User: The target is a bacterial cupin type-2 domain-containing protein.

Target sequence: MDMDIKRNGSRPSQKGSQDWFTGTVRIDPLFQPQDPARAGAGQVTFEPGARTAWHTHPLGQTLIITAGLGWVQREGGPVEEVRPGDVVWFPPGLKHWHGASPTTAMTHIAVQESSGGKNVDWLEKVSDEQYRK

Starting minibinder sequence: DFSERIDEAYAEFSPEEKEALKRLVRARRPGVKSEEKLDELALIAFKNLVHDPDYEISDSEKIRVGKAFVRGLEGSEEDPLEFYPSFFRRLRAQ

This is the structural model for those sequences.
Amino acid sequence: MDMDIKRNGSRPSQKGSQDWFTGTVRIDPLFQPQDPARAGAGQVTFEPGARTAWHTHPLGQTLIITAGLGWVQREGGPVEEVRPGDVVWFPPGLKHWHGASPTTAMTHIAVQESSGGKNVDWLEKVSDEQYRK
Amino acid sequence: DFSERIDEAYAEFSPEEKEALKRLVRARRPGVKSEEKLDELALIAFKNLVHDPDYEISDSEKIRVGKAFVRGLEGSEEDPLEFYPSFFRRLRAQ
């Protein structure tokens, strides 16, 4: 194995699936797990109002907010606003969602680890009613 | 599109196959009591299964693998949480 530089432009952008996202979401892959390393990462850009479904991560998830104005919420907690430079940790098994505020787009890097080929368990979408709460 | 094809595949499952998916949901989330919520989560569980393969295969193959999982789970008395990793381990060995 040798040092590897993935040049910008070599990792095509993807649209977020309508199965897991509400609104317009762009995913820019960063890196995939390379055994024995388990971490993978993507940069995710949410248009205003766009967000993930509720979901969990078997080994947790770190968000690094890089632009705009984000909203995050854990099950049973309030919606929390996050800004560039903020770092969010969701522990393993904690049901949560994240996305942009209603007025301002948001970009974050998401880092999560895979276990048994799985890094996420998606749940129901966040309804407009839940989002506005 | 892919999301619509997943929905169509799910709609074709028998009641027994949908019940198998609910077994998986109950195992992962034992606090869910509403039958309406279980119906919703069963579809979502199938979507997770179809999206889960981490190697490059066509959308049609992803749906075929998800269907095979559901049929295998329906026919199995194994704990769904044990069946899940076992199924994908066997699949990768082929």
């Amino acid at each position: 194995m040798d040092m590897d530089i993935k040049r910008n432009g070599s990792r095509p952008s993807q649209k977020g699936s309508q199965d897991w996202f509400t609104g317009t979401v762009r995913i820019d892959p960063l890196f995939q797990p390379q055994d024995p390393a388990r971490a993978g990462a993507g940069q995710v850009t949410f248009e205003p109002g766009a967000r993930t479904a509720w979901h969990t991560h078997p080994l947790g998830q770190t968000l690094i907010i890089t632009a705009g104005l984000g909203w995050v919420q854990r099950e049973g907690g309030p919606v929390e606003e996050v800004r560039p430079g903020d770092v969010v940790w969701f522990p393993p098994g904690l049901k949560h969602w994240h996305g942009a505020s209603p007025t301002t787009a948001m970009t974050h890097i998401a880092v999560q680890e895979s276990s048994g080929g799985k890094n996420v368990d998606w749940l129901e979408k966040v309804s407009d009613e839940q989002y506005r709460k | 599109d892919f999301s619509e094809r997943i929905d169509e595949a799910y709609a074709e499952f028998s009641p027994e196959e949908k019940e198998a998916l609910k077994r998986l949901v109950r195992a992962r989330r034992p606090g869910v009591k509403s039958e309406e919520k279980l119906d919703e989560l069963a579809l979502i569980a199938f979507k997770n299964l179809v999206h889960d393969p981490d190697y490059e295969i066509s959308d049609s193959e992803k749906i075929r693998v998800g269907k095979a999982f559901v049929r295998g789970l329906e026919g199995s008395e194994e704990d769904p949480l044990e069946f899940y990793p076992s199924f994908f381990r066997r699949l990768r060995a082929q």

All effects on binding discussed here are estimated from modeled structures, and none has been tested experimentally.

What does E74→A do to the binder?

Advisor: It is computed to be neutral, so the starting design remains the current lead. Position 74 lies in the binder's helix 4, where neither glutamate nor alanine keeps up any contact with the target.

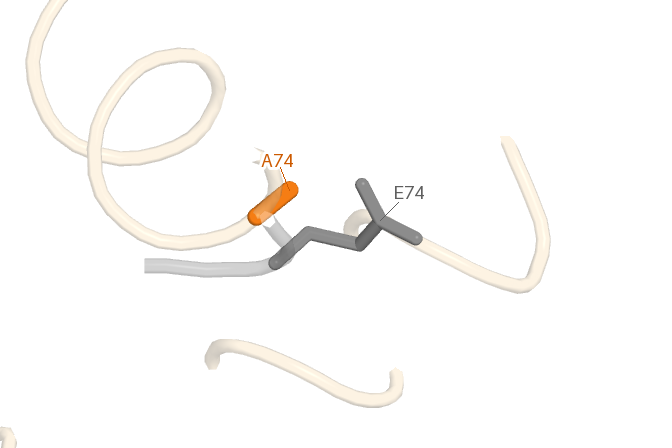
E74→A has no target residue near enough to draw; close-ups show the old side chain in gray, the new in orange and target residues in blue. Only one of the repeated predictions is pictured each time, with dashes for its possible hydrogen bonds; some don't hold up in repeat predictions, and the text doesn't count them.

User: What about K37→R?

Advisor: The computed effect is negligible, and K37 stays. Either side chain reaches from helix 3 to form a salt bridge with the target's E124. Arginine also comes near the target's positively charged K95, at no apparent net cost.

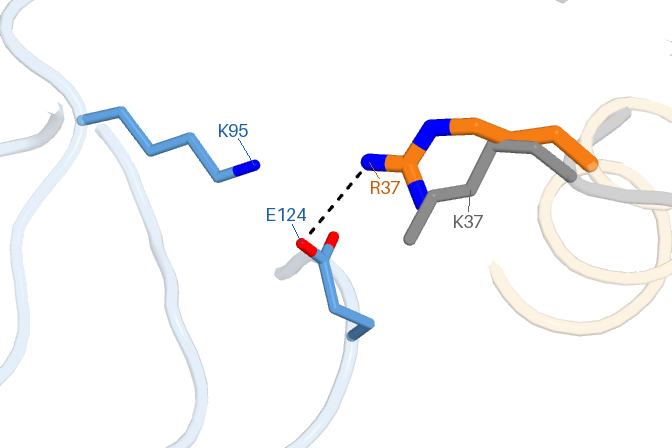
K37→R is shown with target residues K95 and E124.

User: How does I44→L fare?

Advisor: This mutation is computed to be unfavorable and is not kept. In helix 3, isoleucine rests against the target's L123 and E124, whereas leucine meets its W20 and L123. The binder's P85 gains contact with the target's G116, but the binder's K37 loses its salt bridge. Since the two side chains are the same size, the position of the branch probably matters to the fit.

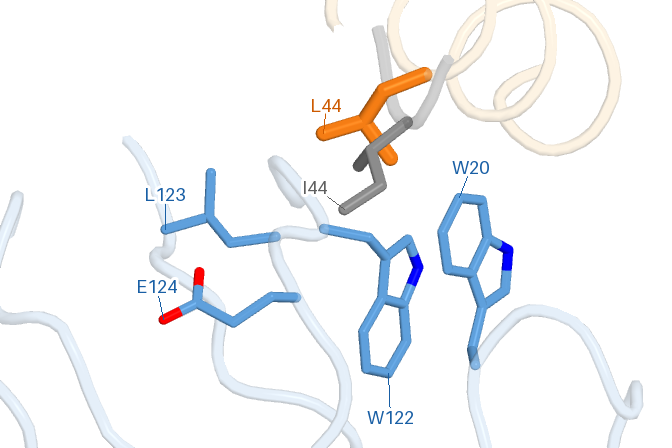
I44→L appears beside target residues W20, W122, L123 and E124.

User: And a mutant combining I6→Q, R28→L, L41→I and I44→L?

Advisor: It is computed to be strongly unfavorable, leaving the current lead in place. No reliable bound arrangement emerges, so the new contacts are unknown. In the lead, R28 in helix 2 pairs with the target's D121, a salt bridge leucine cannot make. I6 in helix 1 only grazes the target's D19, as L41 in helix 3 does the target's L123 and E124. The setback exceeds that of I44→L alone, but the extra cost cannot be assigned to one mutation.

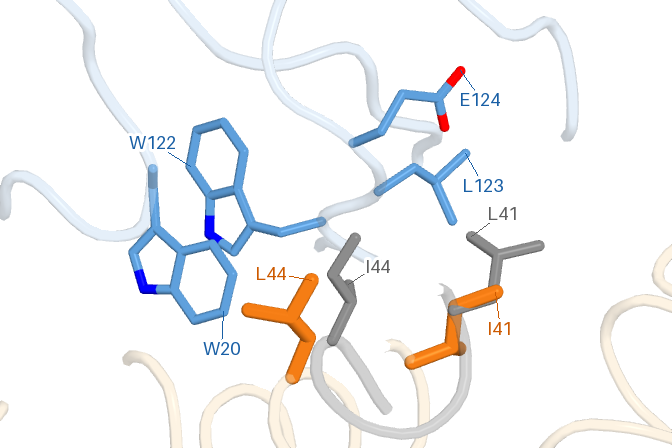
I44→L and L41→I are drawn with the target's W20, W122, L123 and E124.

User: What happens with N48→E?

Advisor: The change is computed to be highly unfavorable, so N48 stays. This helix 3 asparagine lies against the target's W20 and W122 and hydrogen-bonds to the W122 backbone. Glutamate keeps those contacts and adds a salt bridge to the target's K118, but sits near the target's negative D121. Meanwhile, the binder's R28 and D52 lose their salt bridges to D121 and K118, respectively. The added charge seems to disrupt more than it contributes.

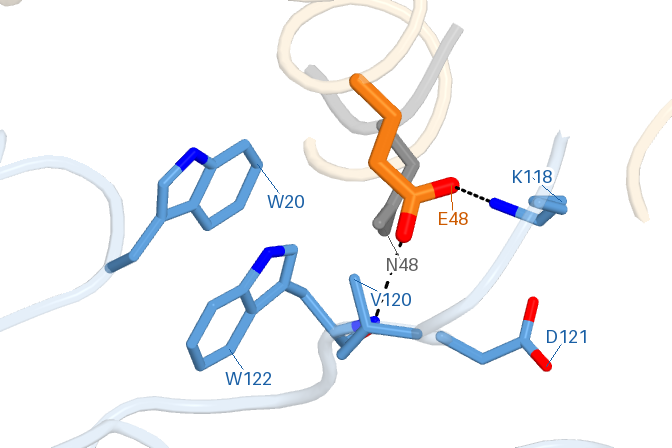
N48→E is shown among target residues W20, K118, V120, D121 and W122.

User: What does K47→F do?

Advisor: It is computed to be very unfavorable and is dropped. The helix 3 lysine lies along the target's D19 and W20 and forms a salt bridge with D19, while the mutant cannot be placed with confidence. Lysine offers a flexible hydrocarbon stem with a charged tip, and a rigid, neutral ring probably cannot fill both roles.

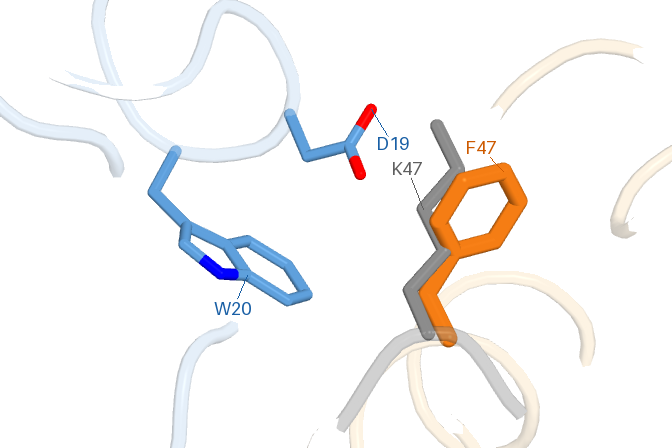
K47→F appears with the target's D19 and W20.

User: How about H51→V?

Advisor: This too is computed to be strongly unfavorable, and H51 is retained. From helix 3, histidine hydrogen-bonds to the target's D19 and leans on its W20. With valine, no dependable complex is predicted, plausibly because its short, nonpolar side chain supplies neither the hydrogen bond nor the ring's reach.

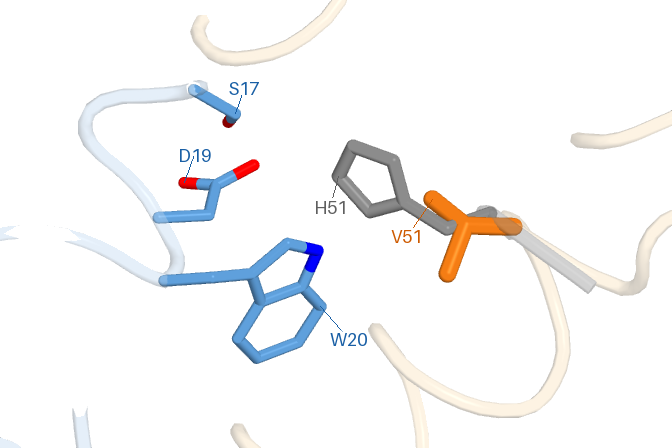
H51→V is drawn beside target residues S17, D19 and W20.

User: And D54→E?

Advisor: That mutant is computed to be about level with the current lead, which stands. The loop aspartate has no lasting target contact, and the longer glutamate just brushes the target's G117. The binder's D7 also comes near the like-charged target D19, with little apparent consequence.

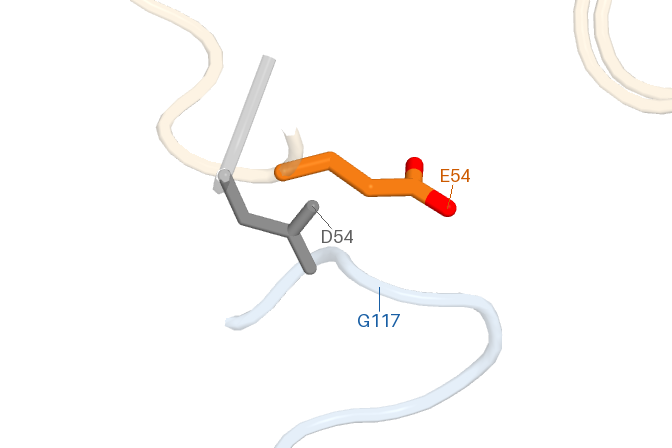
D54→E is shown with the target's G117.

User: What comes of D1→N, S3→K, K47→G and D54→N together?

Advisor: The set is computed to be highly unfavorable, and none of it carries forward. The mutant's position on the target is uncertain. In the current lead, S3 in helix 1 touches the target's Q18 and hydrogen-bonds to its D19, while the binder's loop residues D1 and D54 make little or no contact. Changing S3 and K47 removes two partners of D19, and glycine may also loosen helix 3, although neither explanation is isolated here.

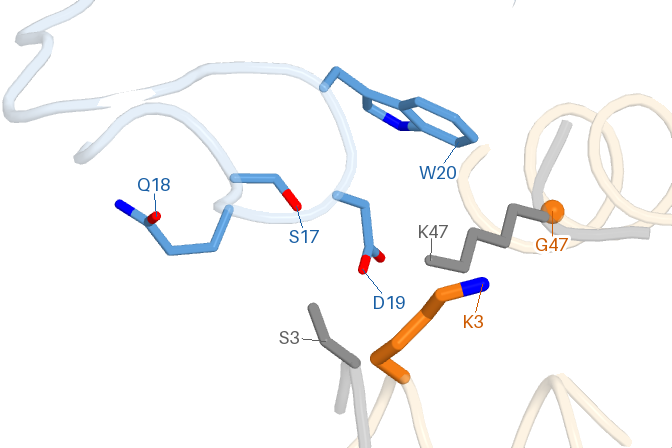
S3→K and K47→G appear with target residues S17, Q18, D19 and W20.

User: What about R29→F, L41→D, K47→I and R92→I?

Advisor: Together they are computed to be strongly unfavorable, so the current lead holds. There is no trustworthy model of the new contacts. The lead's loop residue R29 rests on the target's L123 near its K95, and R92 in helix 5 skims the target's G116 and G117. Losing the binder's K47 salt bridge could contribute, as could putting an aspartate near the target's L123 and E124, but these effects cannot be separated.

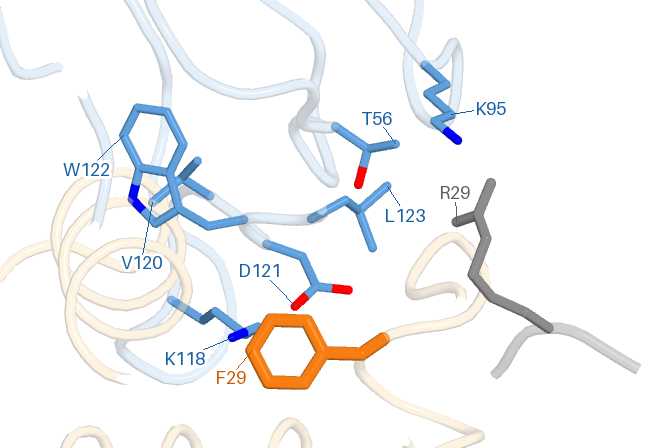
R29→F, laid onto the earlier design's pose, is shown with target residues including K95, D121 and L123.

User: How does the mutant with L41→K, I44→F, N48→V and Y84→E do?

Advisor: It is computed to be very unfavorable and is set aside. No convincing binding geometry is found. In helix 3, valine cannot reproduce N48's side-chain hydrogen bonding, and phenylalanine may be too bulky where I44 meets the target's L123 and E124. The lead's L41 and its helix 5 residue Y84 touch the target only lightly. Any of the mutations could share the blame.

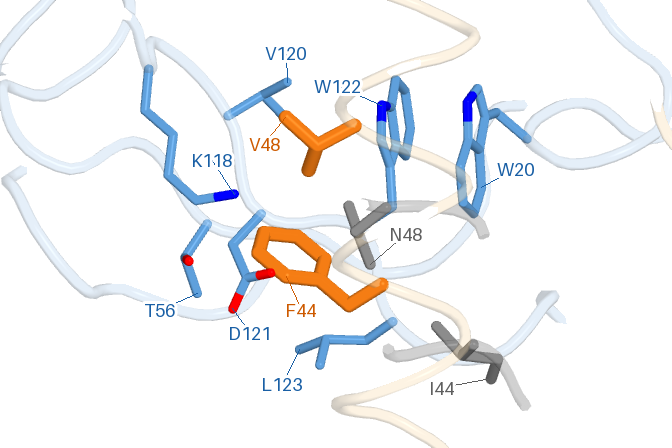
N48→V and I44→F are overlaid on the earlier design's pose, with target residues including W20, W122 and L123.

User: What does N48→Y do on its own?

Advisor: Tyrosine is computed to be strongly unfavorable here, so asparagine stays. Where N48 fits against the target's W20 and W122 and bonds to the W122 backbone, the mutant has no well-defined placement. Taken with the glutamate result, this suggests that the site suits a compact, uncharged polar side chain.

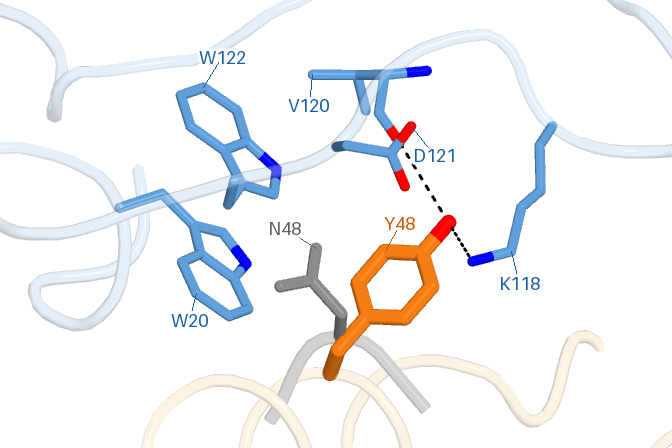
N48→Y is drawn with the target's W20, K118, V120, D121 and W122.

User: What about R29→H, L49→V, G72→L and P85→A?

Advisor: This combination is computed to be favorable and becomes the current lead. Histidine at loop position 29 keeps the contact with the target's L123, adds a hydrogen bond to its D121 and removes a like-charge approach to its K95. Binder positions 49, 72 and 85, in helices 3, 4 and 5, have no persistent target contact before or after.

Elsewhere, the binder's R28 and L41 settle against the target's D121 and L123, respectively. The target's K118 gains a hydrogen bond from the binder's Y84 but loses its salt bridge with the binder's D52. R29→H is a plausible contributor, though no mutant tests it alone.

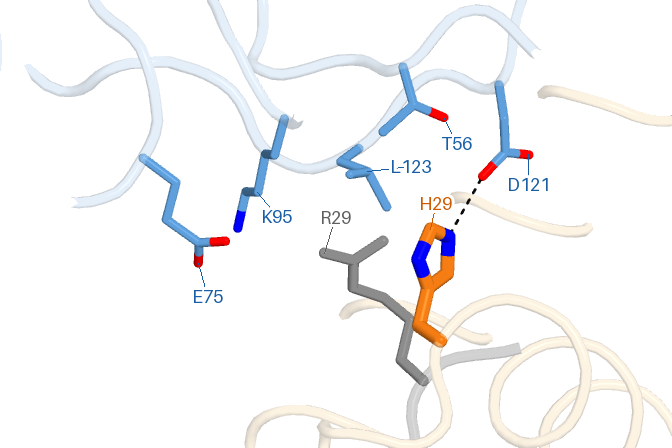
R29→H appears with target residues T56, E75, K95, D121 and L123.

User: What does P53→I do to that design?

Advisor: It is computed to be favorable and joins the current lead. Neither proline nor isoleucine at this loop position steadily touches the target, but the neighboring D52 regains its salt bridge with the target's K118. Removing proline's backbone constraint may let D52 reposition, though the contacts do not establish the cause.

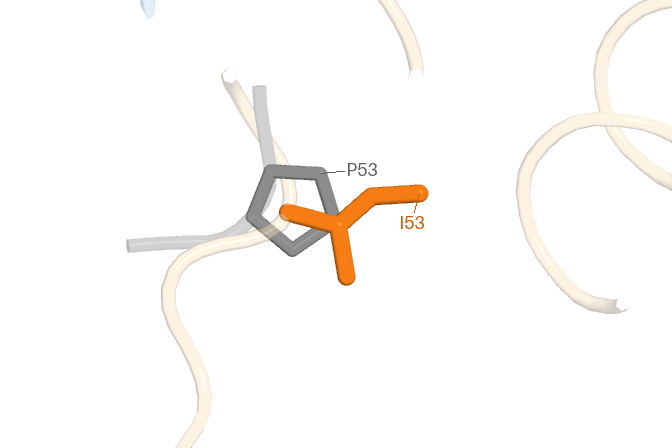
P53→I is shown with no target residue close enough to draw.

User: And D1→E, R28→P, K37→R and R92→K?

Advisor: The mutant is computed to be unfavorable, so the current lead is unchanged. R28 lies against the target's K118 and D121 and forms a salt bridge with D121, which proline scarcely reaches. Proline may also distort helix 2, and the binder's Y84 loses its hydrogen bond to K118. Binder positions 1 and 92 lose faint contacts, while R37 keeps the salt bridge to the target's E124 and packs against it. Since K37→R alone is neutral in the starting design, R28→P is the likeliest cause, but it is not isolated.

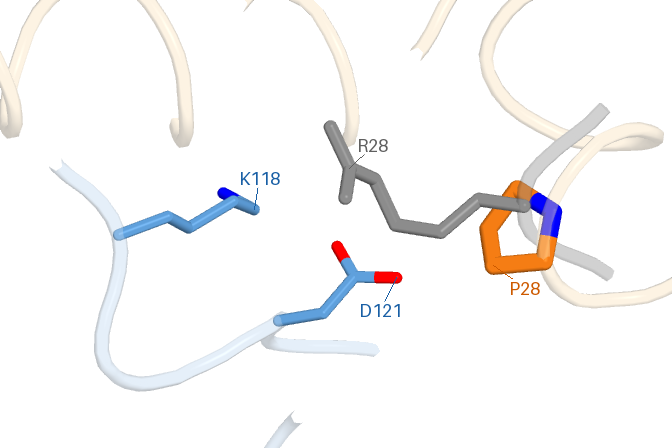
R28→P is drawn beside the target's K118 and D121.

User: How does R71→A fare?

Advisor: It is computed to make essentially no difference and is not adopted. Neither side chain at this helix 4 position engages the target consistently.

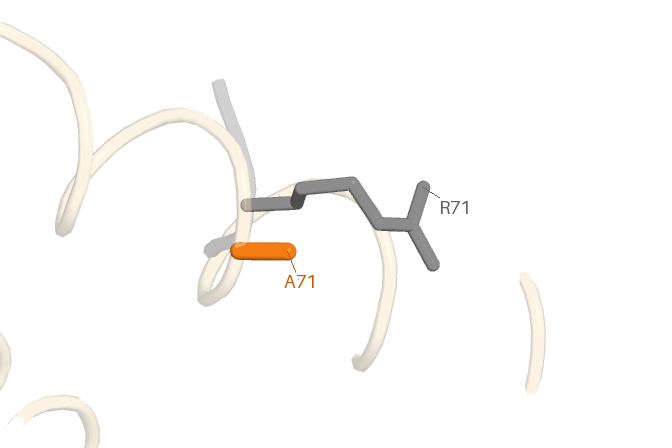
R71→A appears without target residues, as none is near enough to draw.

User: Which design comes out best overall?

Advisor: The current lead, carrying R29→H, L49→V, P53→I, G72→L and P85→A, is computed to be far more favorable than the start, and its interface is predicted with confidence.

Final sequence: DFSERIDEAYAEFSPEEKEALKRLVRARHPGVKSEEKLDELALIAFKNVVHDIDYEISDSEKIRVGKAFVRLLEGSEEDPLEFYASFFRRLRAQ

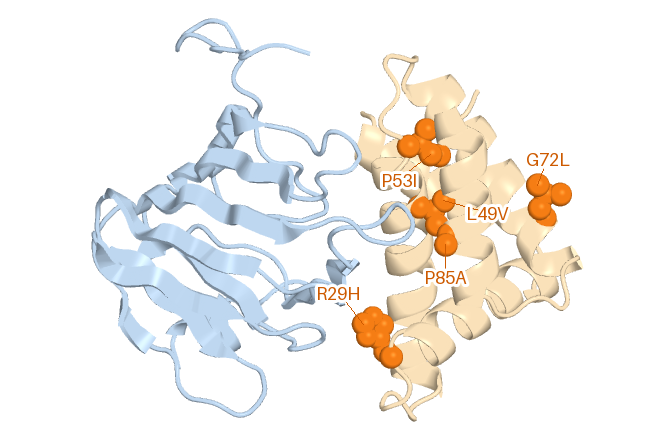
The whole final complex shows the target in pale blue and the binder in pale orange, with side chains that differ from the start as orange spheres.

User: What does this target want from a binder?

Advisor: The predictions favor a helix laid across the target's D19, W20 and strand residues W122 to E124. On the binder, that means isoleucine at 44 for packing, a compact neutral amide at 48 for the backbone hydrogen bond, and lysine at 47 and histidine at 51, each combining a polar bond to D19 with packing against W20. L41 adds hydrophobic contact with the target's L123, and either lysine or arginine at 37 pairs with its E124.

Around that helix, the favored design meets the target's D121 with R28 and H29, its K118 with D52 and Y84, its Q18 and D19 with S3, and its G116 with A85. Isoleucine is preferred to proline at binder position 53, apparently indirectly.

The predictions argue against leucine at 44, glutamate or tyrosine at 48, and nonpolar replacements at 47 or 51. Removing R28 also looks costly, though that evidence comes only from combined mutations. Binder positions 54, 71 and 74 tolerate the single changes tried, with no computed gain.